# Minibinder substitutions against a Thiothrix peptidylprolyl isomerase

The target was a peptidylprolyl isomerase from Thiothrix.

Target sequence: MTASPEKVAAGKVVQFTYRIADRHGEIMEQVDLPLSMVFMRHNRLYDVVEKALVGCRVGDEVSVDVPAVDGAWGEADADLILVQDIEHVPPPYRKIGAEAQFQSENGEIKTFRVTSVTEDSVTLDGNHPFAGQTMTFHVKVIAIRDASKDELLHGIESGAPTDFGNTTIH

Starting binder: QKEEWKEKLLEALKKLKEEGDDFEKFKSKNIQVLVIINDGRVFVFLYNKKTGEFILKIFDFSDDVEDIVEKISEWYAEFQ

The two are predicted to dock like this:
Amino acid sequence: MTASPEKVAAGKVVQFTYRIADRHGEIMEQVDLPLSMVFMRHNRLYDVVEKALVGCRVGDEVSVDVPAVDGAWGEADADLILVQDIEHVPPPYRKIGAEAQFQSENGEIKTFRVTSVTEDSVTLDGNHPFAGQTMTFHVKVIAIRDASKDELLHGIESGAPTDFGNTTIH
Amino acid sequence: QKEEWKEKLLEALKKLKEEGDDFEKFKSKNIQVLVIINDGRVFVFLYNKKTGEFILKIFDFSDDVEDIVEKISEWYAEFQ
């Protein structure tokens, strides 16, 4: 008789990687160095994403859509979108992807990205890149272990030197 | 008058306070300036076409309008 394979569930520490894609499937954020979480404490991933991981095993991958209303990025703020005639915009900022970093008097930086360039106009957008969008989270389970009593109590995974890849636990 | 653009910028900022968003543009042989007034904020692009240097600044409209105009004037003069 073999021990049951570890499954993602409450009471576990789960190590995972993720990718976030926009509505066109383009990867907008990717984490290749695995992160760890105390499962069902909702301090690393949104609730809807954690729910999709229940019962997953090491090596499983889930894909979950998170609409803007459920994400920290929220809806787009139209007041952070600047549309100007292309002739009025300095040449370095007439290409998609250019970043205009406006400095306030107290030294804080507000970044606007050029998101659209037409024959007549340039659009600069100061919103979070995900603003107003449903994003697809692709999450892969790398490792699963039991959480300690302290980890469960505090909801924070230990910084212990345990490397999921270095030790076989049965 | 060498400072005509300051009067136009001051008028644009006063108009924003009363009516909403606006913009103002001016340039010289080597300098291009774009001032965008949007939702109580002032965004400033100063671009020196000869050197490729630029200054990007943002102000909240709670600042004194005349002080904002003067600061932009100082940067403009520095680029010349």

All structures and effects described here were predicted by computation and judged at the interface, not measured.

## The binder's sheet against the target's hydrophobic face

With F43W/F45T/K57I, predicted affinity fell sharply from the starting design, the initial lead. No reliable pose emerged. On binder strand 3, Phe43 had covered target Leu82, Phe102 and Phe112, while Phe45 had met target Pro90, Tyr93, Ala100 and Phe102. Resizing both probably disturbed this nonpolar patch, and isoleucine could not replace binder Lys57's hydrogen bond to target Gln103.

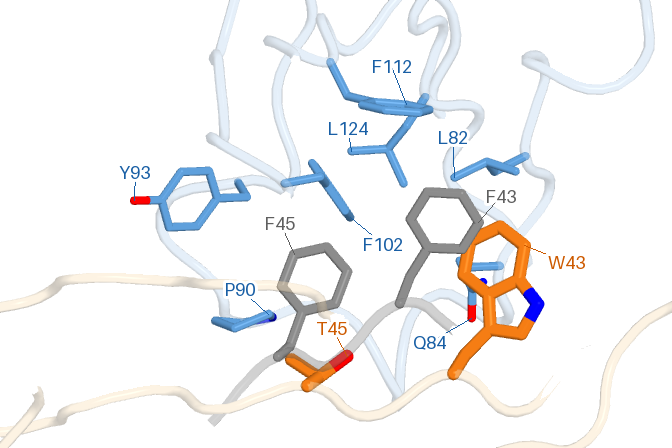
F43W and F45T near target Leu82, Tyr93 and Phe102, with old side chains gray, new ones orange and target residues blue. Each close-up shows one of several predicted models, with close polar atoms joined by dashes; only those that persist from model to model count as bonds in the text.

F23H/F43W/F45Y also had a strongly negative predicted effect, leaving the binding mode uncertain. Binder Phe23 had made no lasting contact, so suspicion fell on the enlarged rings facing target Phe102.

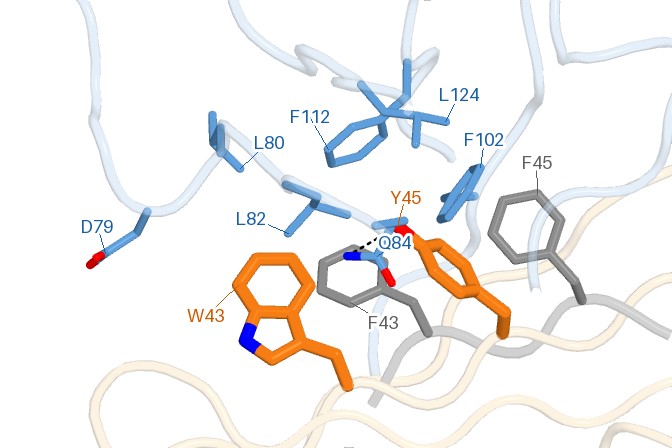
F45Y and F43W near target Leu82, Phe102 and Phe112.

Predicted affinity fell steeply for L34Y/Y47L/K71E, which could not be placed reliably. Binder Leu34 had touched target His88, and binder Tyr47 had lain against target Pro90, Pro91 and Pro92. Binder Lys71 had formed a salt bridge with target Glu105, which a glutamate would be expected to repel.

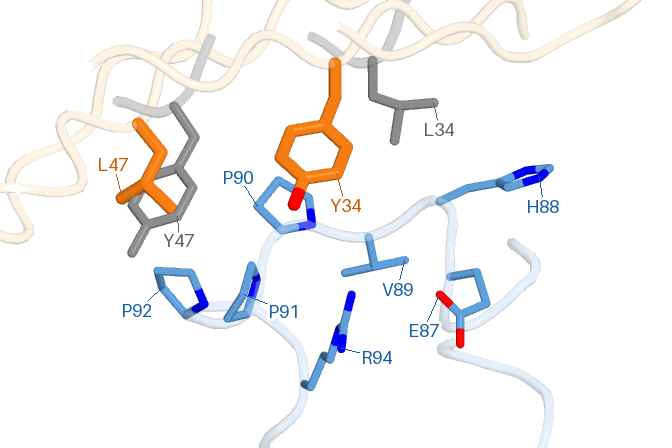
L34Y and Y47L near target His88, Pro90, Pro91 and Pro92.

The predicted effect of F23W/I36Y/F43I/F54I was heavily negative, again without a dependable structure. The mutant removed aromatic rings from binder Phe43 and from binder Phe54, which had contacted target Tyr93. It also added bulk where binder Ile36 had met target Leu82 and Gln84. Any of these could have spoiled the fit.

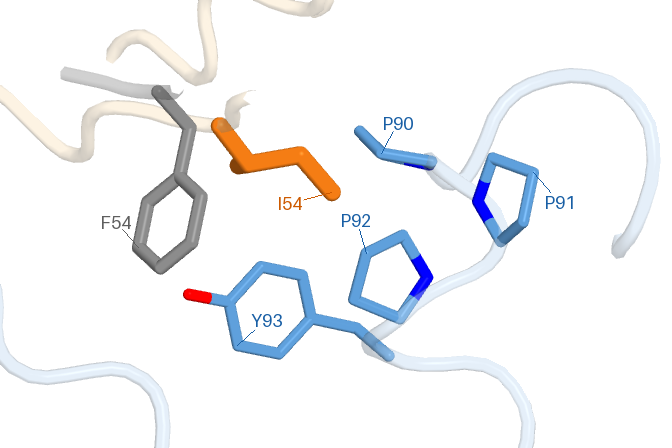
F54I laid onto the earlier design's pose, near target Pro90 and Tyr93.

F45S/K57H brought a large fall in predicted affinity and no convincing pose. Serine was probably too small and polar to replace binder Phe45 against target Pro90 and Phe102, though the change at binder Lys57, beside target Gln103, could also have contributed.

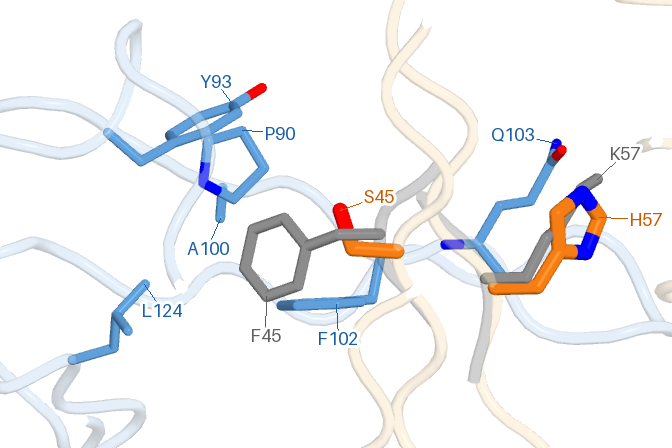
F45S and K57H laid onto the earlier design's pose, near target Pro90, Phe102 and Gln103.

With L34N/F43Y, predicted affinity rose, and this mutant became the current lead. Where leucine had only rested on target His88, binder Asn34 hydrogen-bonded to its backbone and reached target Pro90, while binder Gln32 lost its own bond to that backbone. Binder Tyr43 kept the packing against target Leu82, Phe102 and Phe112. An amide plausibly suited the exposed backbone, but neither substitution was tested alone.

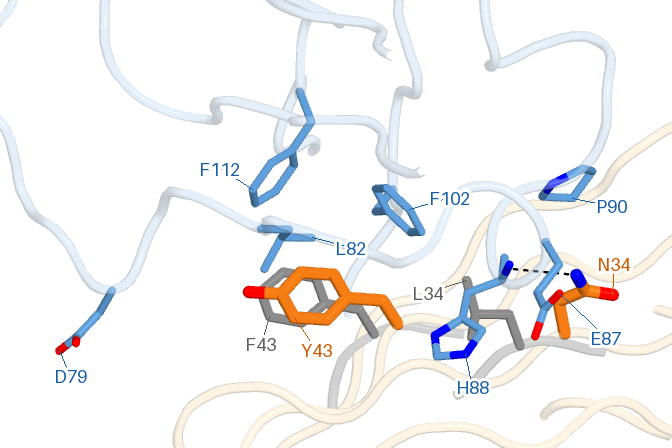
F43Y and L34N near target Leu82, His88, Pro90 and Phe102.

## The strand pairing at target Gln103 and its surroundings

V44A/L56Q/I58Y/K71F had a negative predicted effect. On strand 4, binder residues 56 and 58 kept their backbone hydrogen bonds to target Gln103, and binder Tyr58 reached target Lys110. However, binder Gln56 traded leucine's packing on target Tyr93, Ala100 and Gln101 for a hydrogen bond to Tyr93, and binder Phe71 gave up the salt bridge. Those losses seemingly outweighed the gains; binder residue 44 remained peripheral.

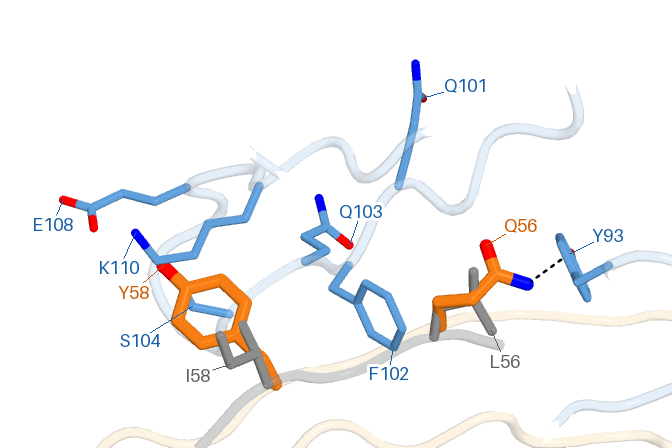
I58Y and L56Q near target Tyr93, Phe102, Gln103 and Lys110.

Predicted affinity fell much further with I36K/F45S/F59V/K71F, for which no trustworthy pose was found. Binder residue 36, beside target Gln84, gained a charge, and binder Phe45 again lost its ring. Binder Phe59 and Lys71, both partners of target Glu105, were replaced too, so no single cause stood out.

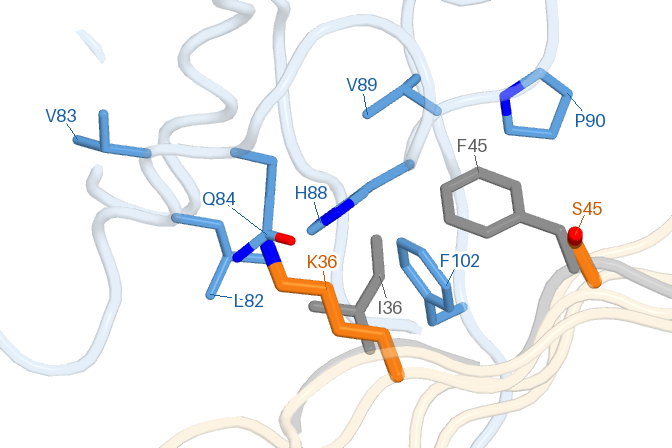
F45S and I36K laid onto the earlier design's pose, near target Gln84, Pro90 and Phe102.

F23S/I58E/F59H/D63R left predicted affinity essentially unchanged, and the current lead stayed. Binder Ser23 added hydrogen bonds to target Gln84 and His88, binder His59 still touched target Glu105, and replacing binder Asp63 removed a like charge near that glutamate. Binder Glu58 lost isoleucine's packing on target Phe102 and Ser104, perhaps cancelling the gains.

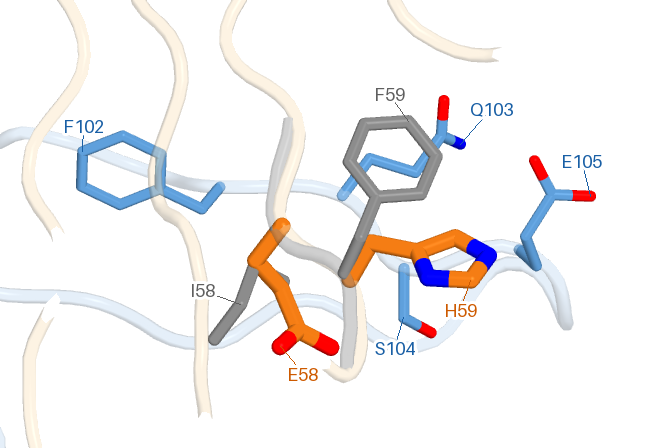
I58E and F59H near target Phe102, Ser104 and Glu105.

For F23M/R41S/L56Y the predicted effect was strongly negative and the pose unresolved. Binder Phe23 had contacted target His88 in the current lead, and binder Arg41 had only grazed target Leu80. Tyrosine may have fitted poorly where binder Leu56 had nestled against target Tyr93, Ala100 and Phe102.

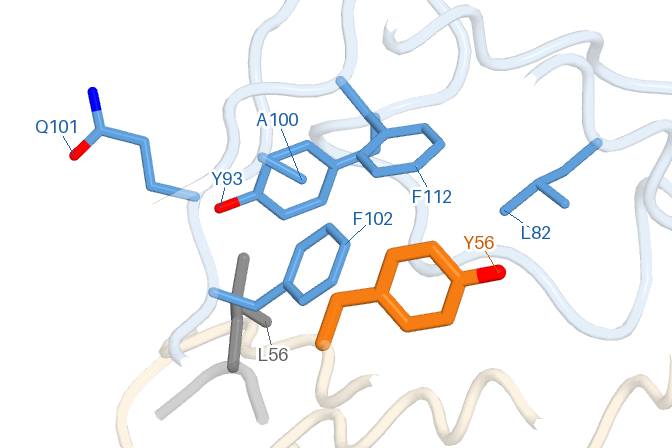
L56Y near target Tyr93, Ala100 and Phe102.

## Target His88, the Asp79 loop and the central patch

F23N/Y43Q made predicted affinity fall sharply, with no credible complex. Glutamine lacked the flat surface that binder Tyr43 had offered target Leu82, Phe102 and Phe112. That seemed the likelier cause, since a mutant with polar serine at binder position 23 had been tolerated.

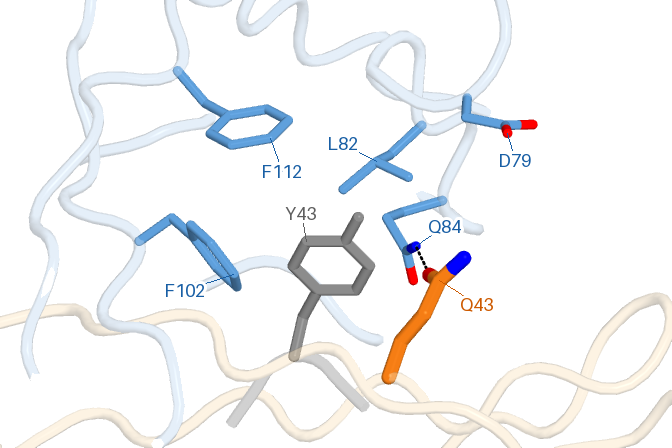
Y43Q near target Leu82, Phe102 and Phe112.

The predicted effect of K25F/D39G/R57 in place of Lys57 was positive, making this mutant the current lead. Binder Phe25 packed against target His88, where lysine had made no stable contact, and binder Gly39 removed a likely repulsion from target Asp79. Binder Arg57 touched target Gln103 without lysine's hydrogen bond. Elsewhere, binder Gln32 bonded to the backbone of target Glu87, and binder Asn34 to target Gln84. The individual contributions could not be separated.

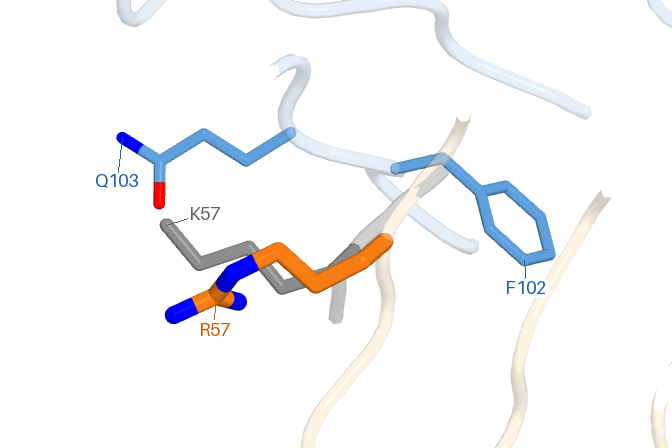
K57R near target Phe102 and Gln103.

Q1G/F45M/I58E was neutral in predicted effect and was not kept. Binder residue 1 stayed clear of the target. Binder Met45 preserved contact with target Pro90 and Phe102, exchanging Val89 for Tyr93. Binder Glu58 gave up packing on target Phe102 and Ser104 for a salt bridge to target Lys110, apparently a roughly even trade.

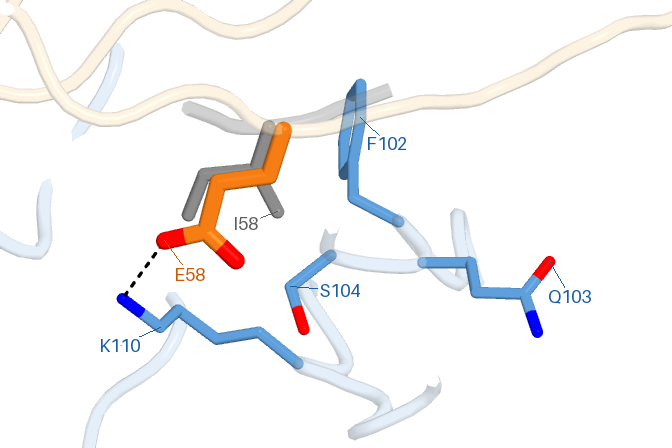
I58E near target Phe102, Ser104 and Lys110.

Predicted affinity fell a long way with F45Y/F59Y. Binder Tyr59 still met target Glu105, but binder Tyr45 lost target Val89, and the hydrogen bonds to target Glu87 and Gln84 disappeared. A hydroxyl at position 45 may have suited the nonpolar patch poorly, although these contacts hardly explained so large a fall.

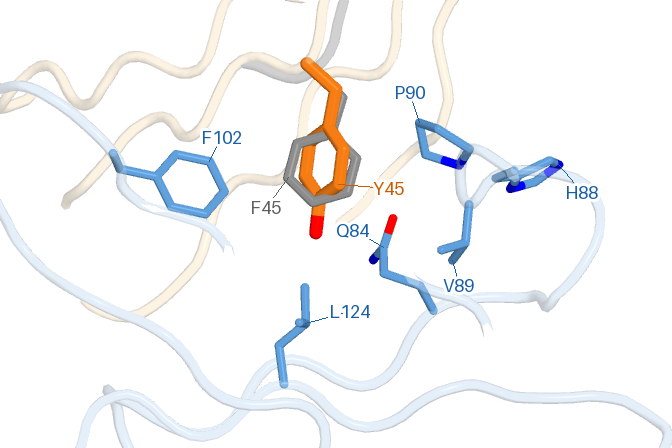
F45Y near target Gln84, Val89, Pro90 and Phe102.

I36T/G39Y/F59Y had a negative predicted effect. Binder Thr36 hydrogen-bonded to target Gln84 but lost isoleucine's contact with target Leu82, while binder Phe45 lost target Val89. Binder Tyr39 rested on target Asp79, and binder Tyr59 on target Glu105. Reduced nonpolar packing was a possible cause, though F59Y, shared with the previous mutant, was also suspect.

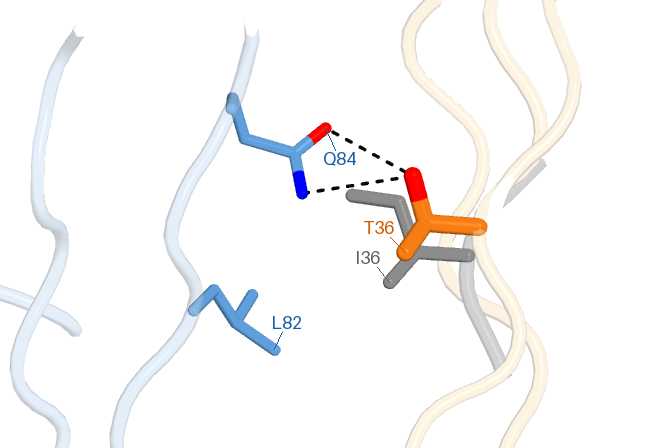
I36T near target Leu82 and Gln84.

With F45W/L56H, predicted affinity fell. Binder Trp45 reached target Gln84 and Tyr93 but left Val89 and Phe102, and binder His56 replaced packing on target Tyr93 with a hydrogen bond. The bonds to target Glu87 and Gln84 were lost again, suggesting that the larger ring had shifted the sheet.

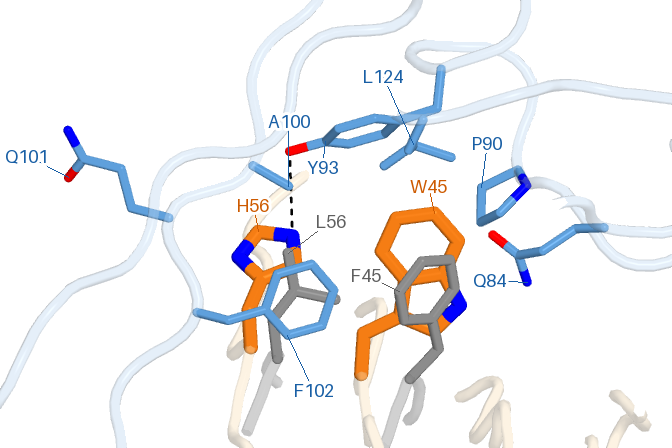
L56H and F45W near target Gln84, Tyr93 and Phe102.

Predicted affinity rose with N38K/F45M/F54H/I58E, which became the current lead. Binder Lys38 exchanged asparagine's hydrogen bond to the backbone of target Asp79 for one to that of target Ile81, and lay against the acidic Asp79 and Leu82. Binder His54 kept contact with target Tyr93, adding a hydrogen bond to it and packing on target Pro90. Binder Met45 retained phenylalanine's contacts, while binder Glu58 left target Phe102 and Ser104 to touch Lys110 without a salt bridge. Since F45M and I58E had appeared together in a neutral mutant, N38K and F54H were the likelier contributors, though neither was isolated.

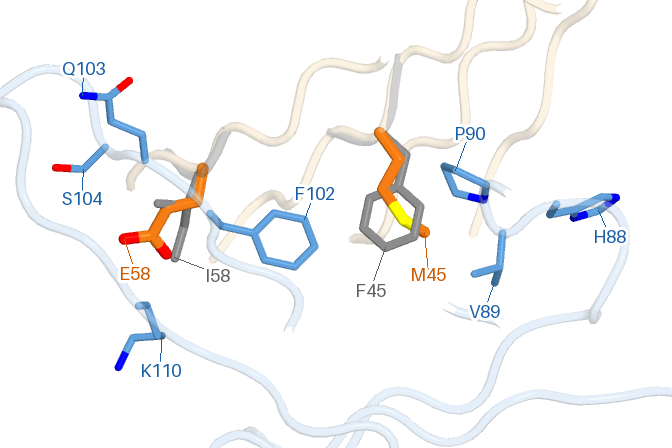
I58E and F45M near target Val89, Pro90, Phe102 and Lys110.

## The interface as a whole

That mutant was the best overall, with a confidently modelled interface and predicted affinity far above the start. It carried K25F/L34N/N38K/D39G/F43Y/F45M/F54H/K57R/I58E.

Final binder: QKEEWKEKLLEALKKLKEEGDDFEFFKSKNIQVNVIIKGGRVYVMLYNKKTGEHILREFDFSDDVEDIVEKISEWYAEFQ

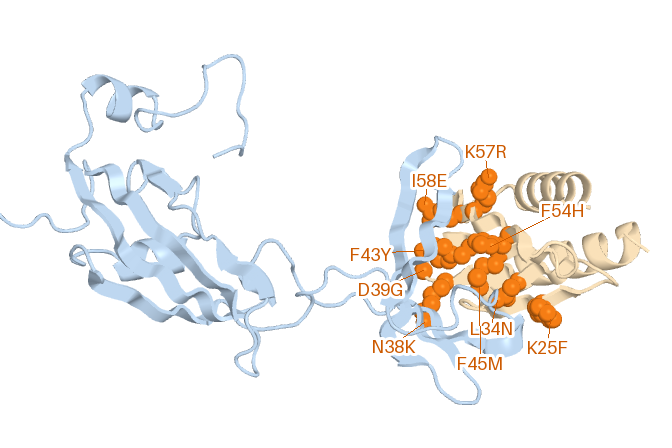
The final complex, with the target pale blue, the binder pale orange and side chains that differ from the start as orange spheres.

Because substitutions always came in groups, the preferences at single positions remained inferences. At the centre, the predictions favored a binder sheet covering the target's nonpolar patch around Phe102 and pairing with the backbone of its Gln103 through binder residues 56 and 58. They favored tyrosine or phenylalanine at binder position 43, methionine or phenylalanine at 45, leucine at 56 and isoleucine at 36, with Tyr47 retained over the target's prolines.

Around the rim, they favored binder Asn34 and Phe25 at target His88, binder His54 at target Tyr93, and binder Lys71 opposite target Glu105. Near target Asp79, the preferred binder had lysine at 38 and no acid at 39. Binder position 58 accepted isoleucine or glutamate.

The predictions argued against tryptophan, isoleucine or glutamine at binder position 43, and against serine, threonine, tyrosine or tryptophan at 45. Every mutant that replaced binder Ile36, Leu56 or Lys71, or put tyrosine at 59, also fell in predicted affinity. New hydrogen bonds were favored at the rim, provided the central nonpolar packing stayed intact.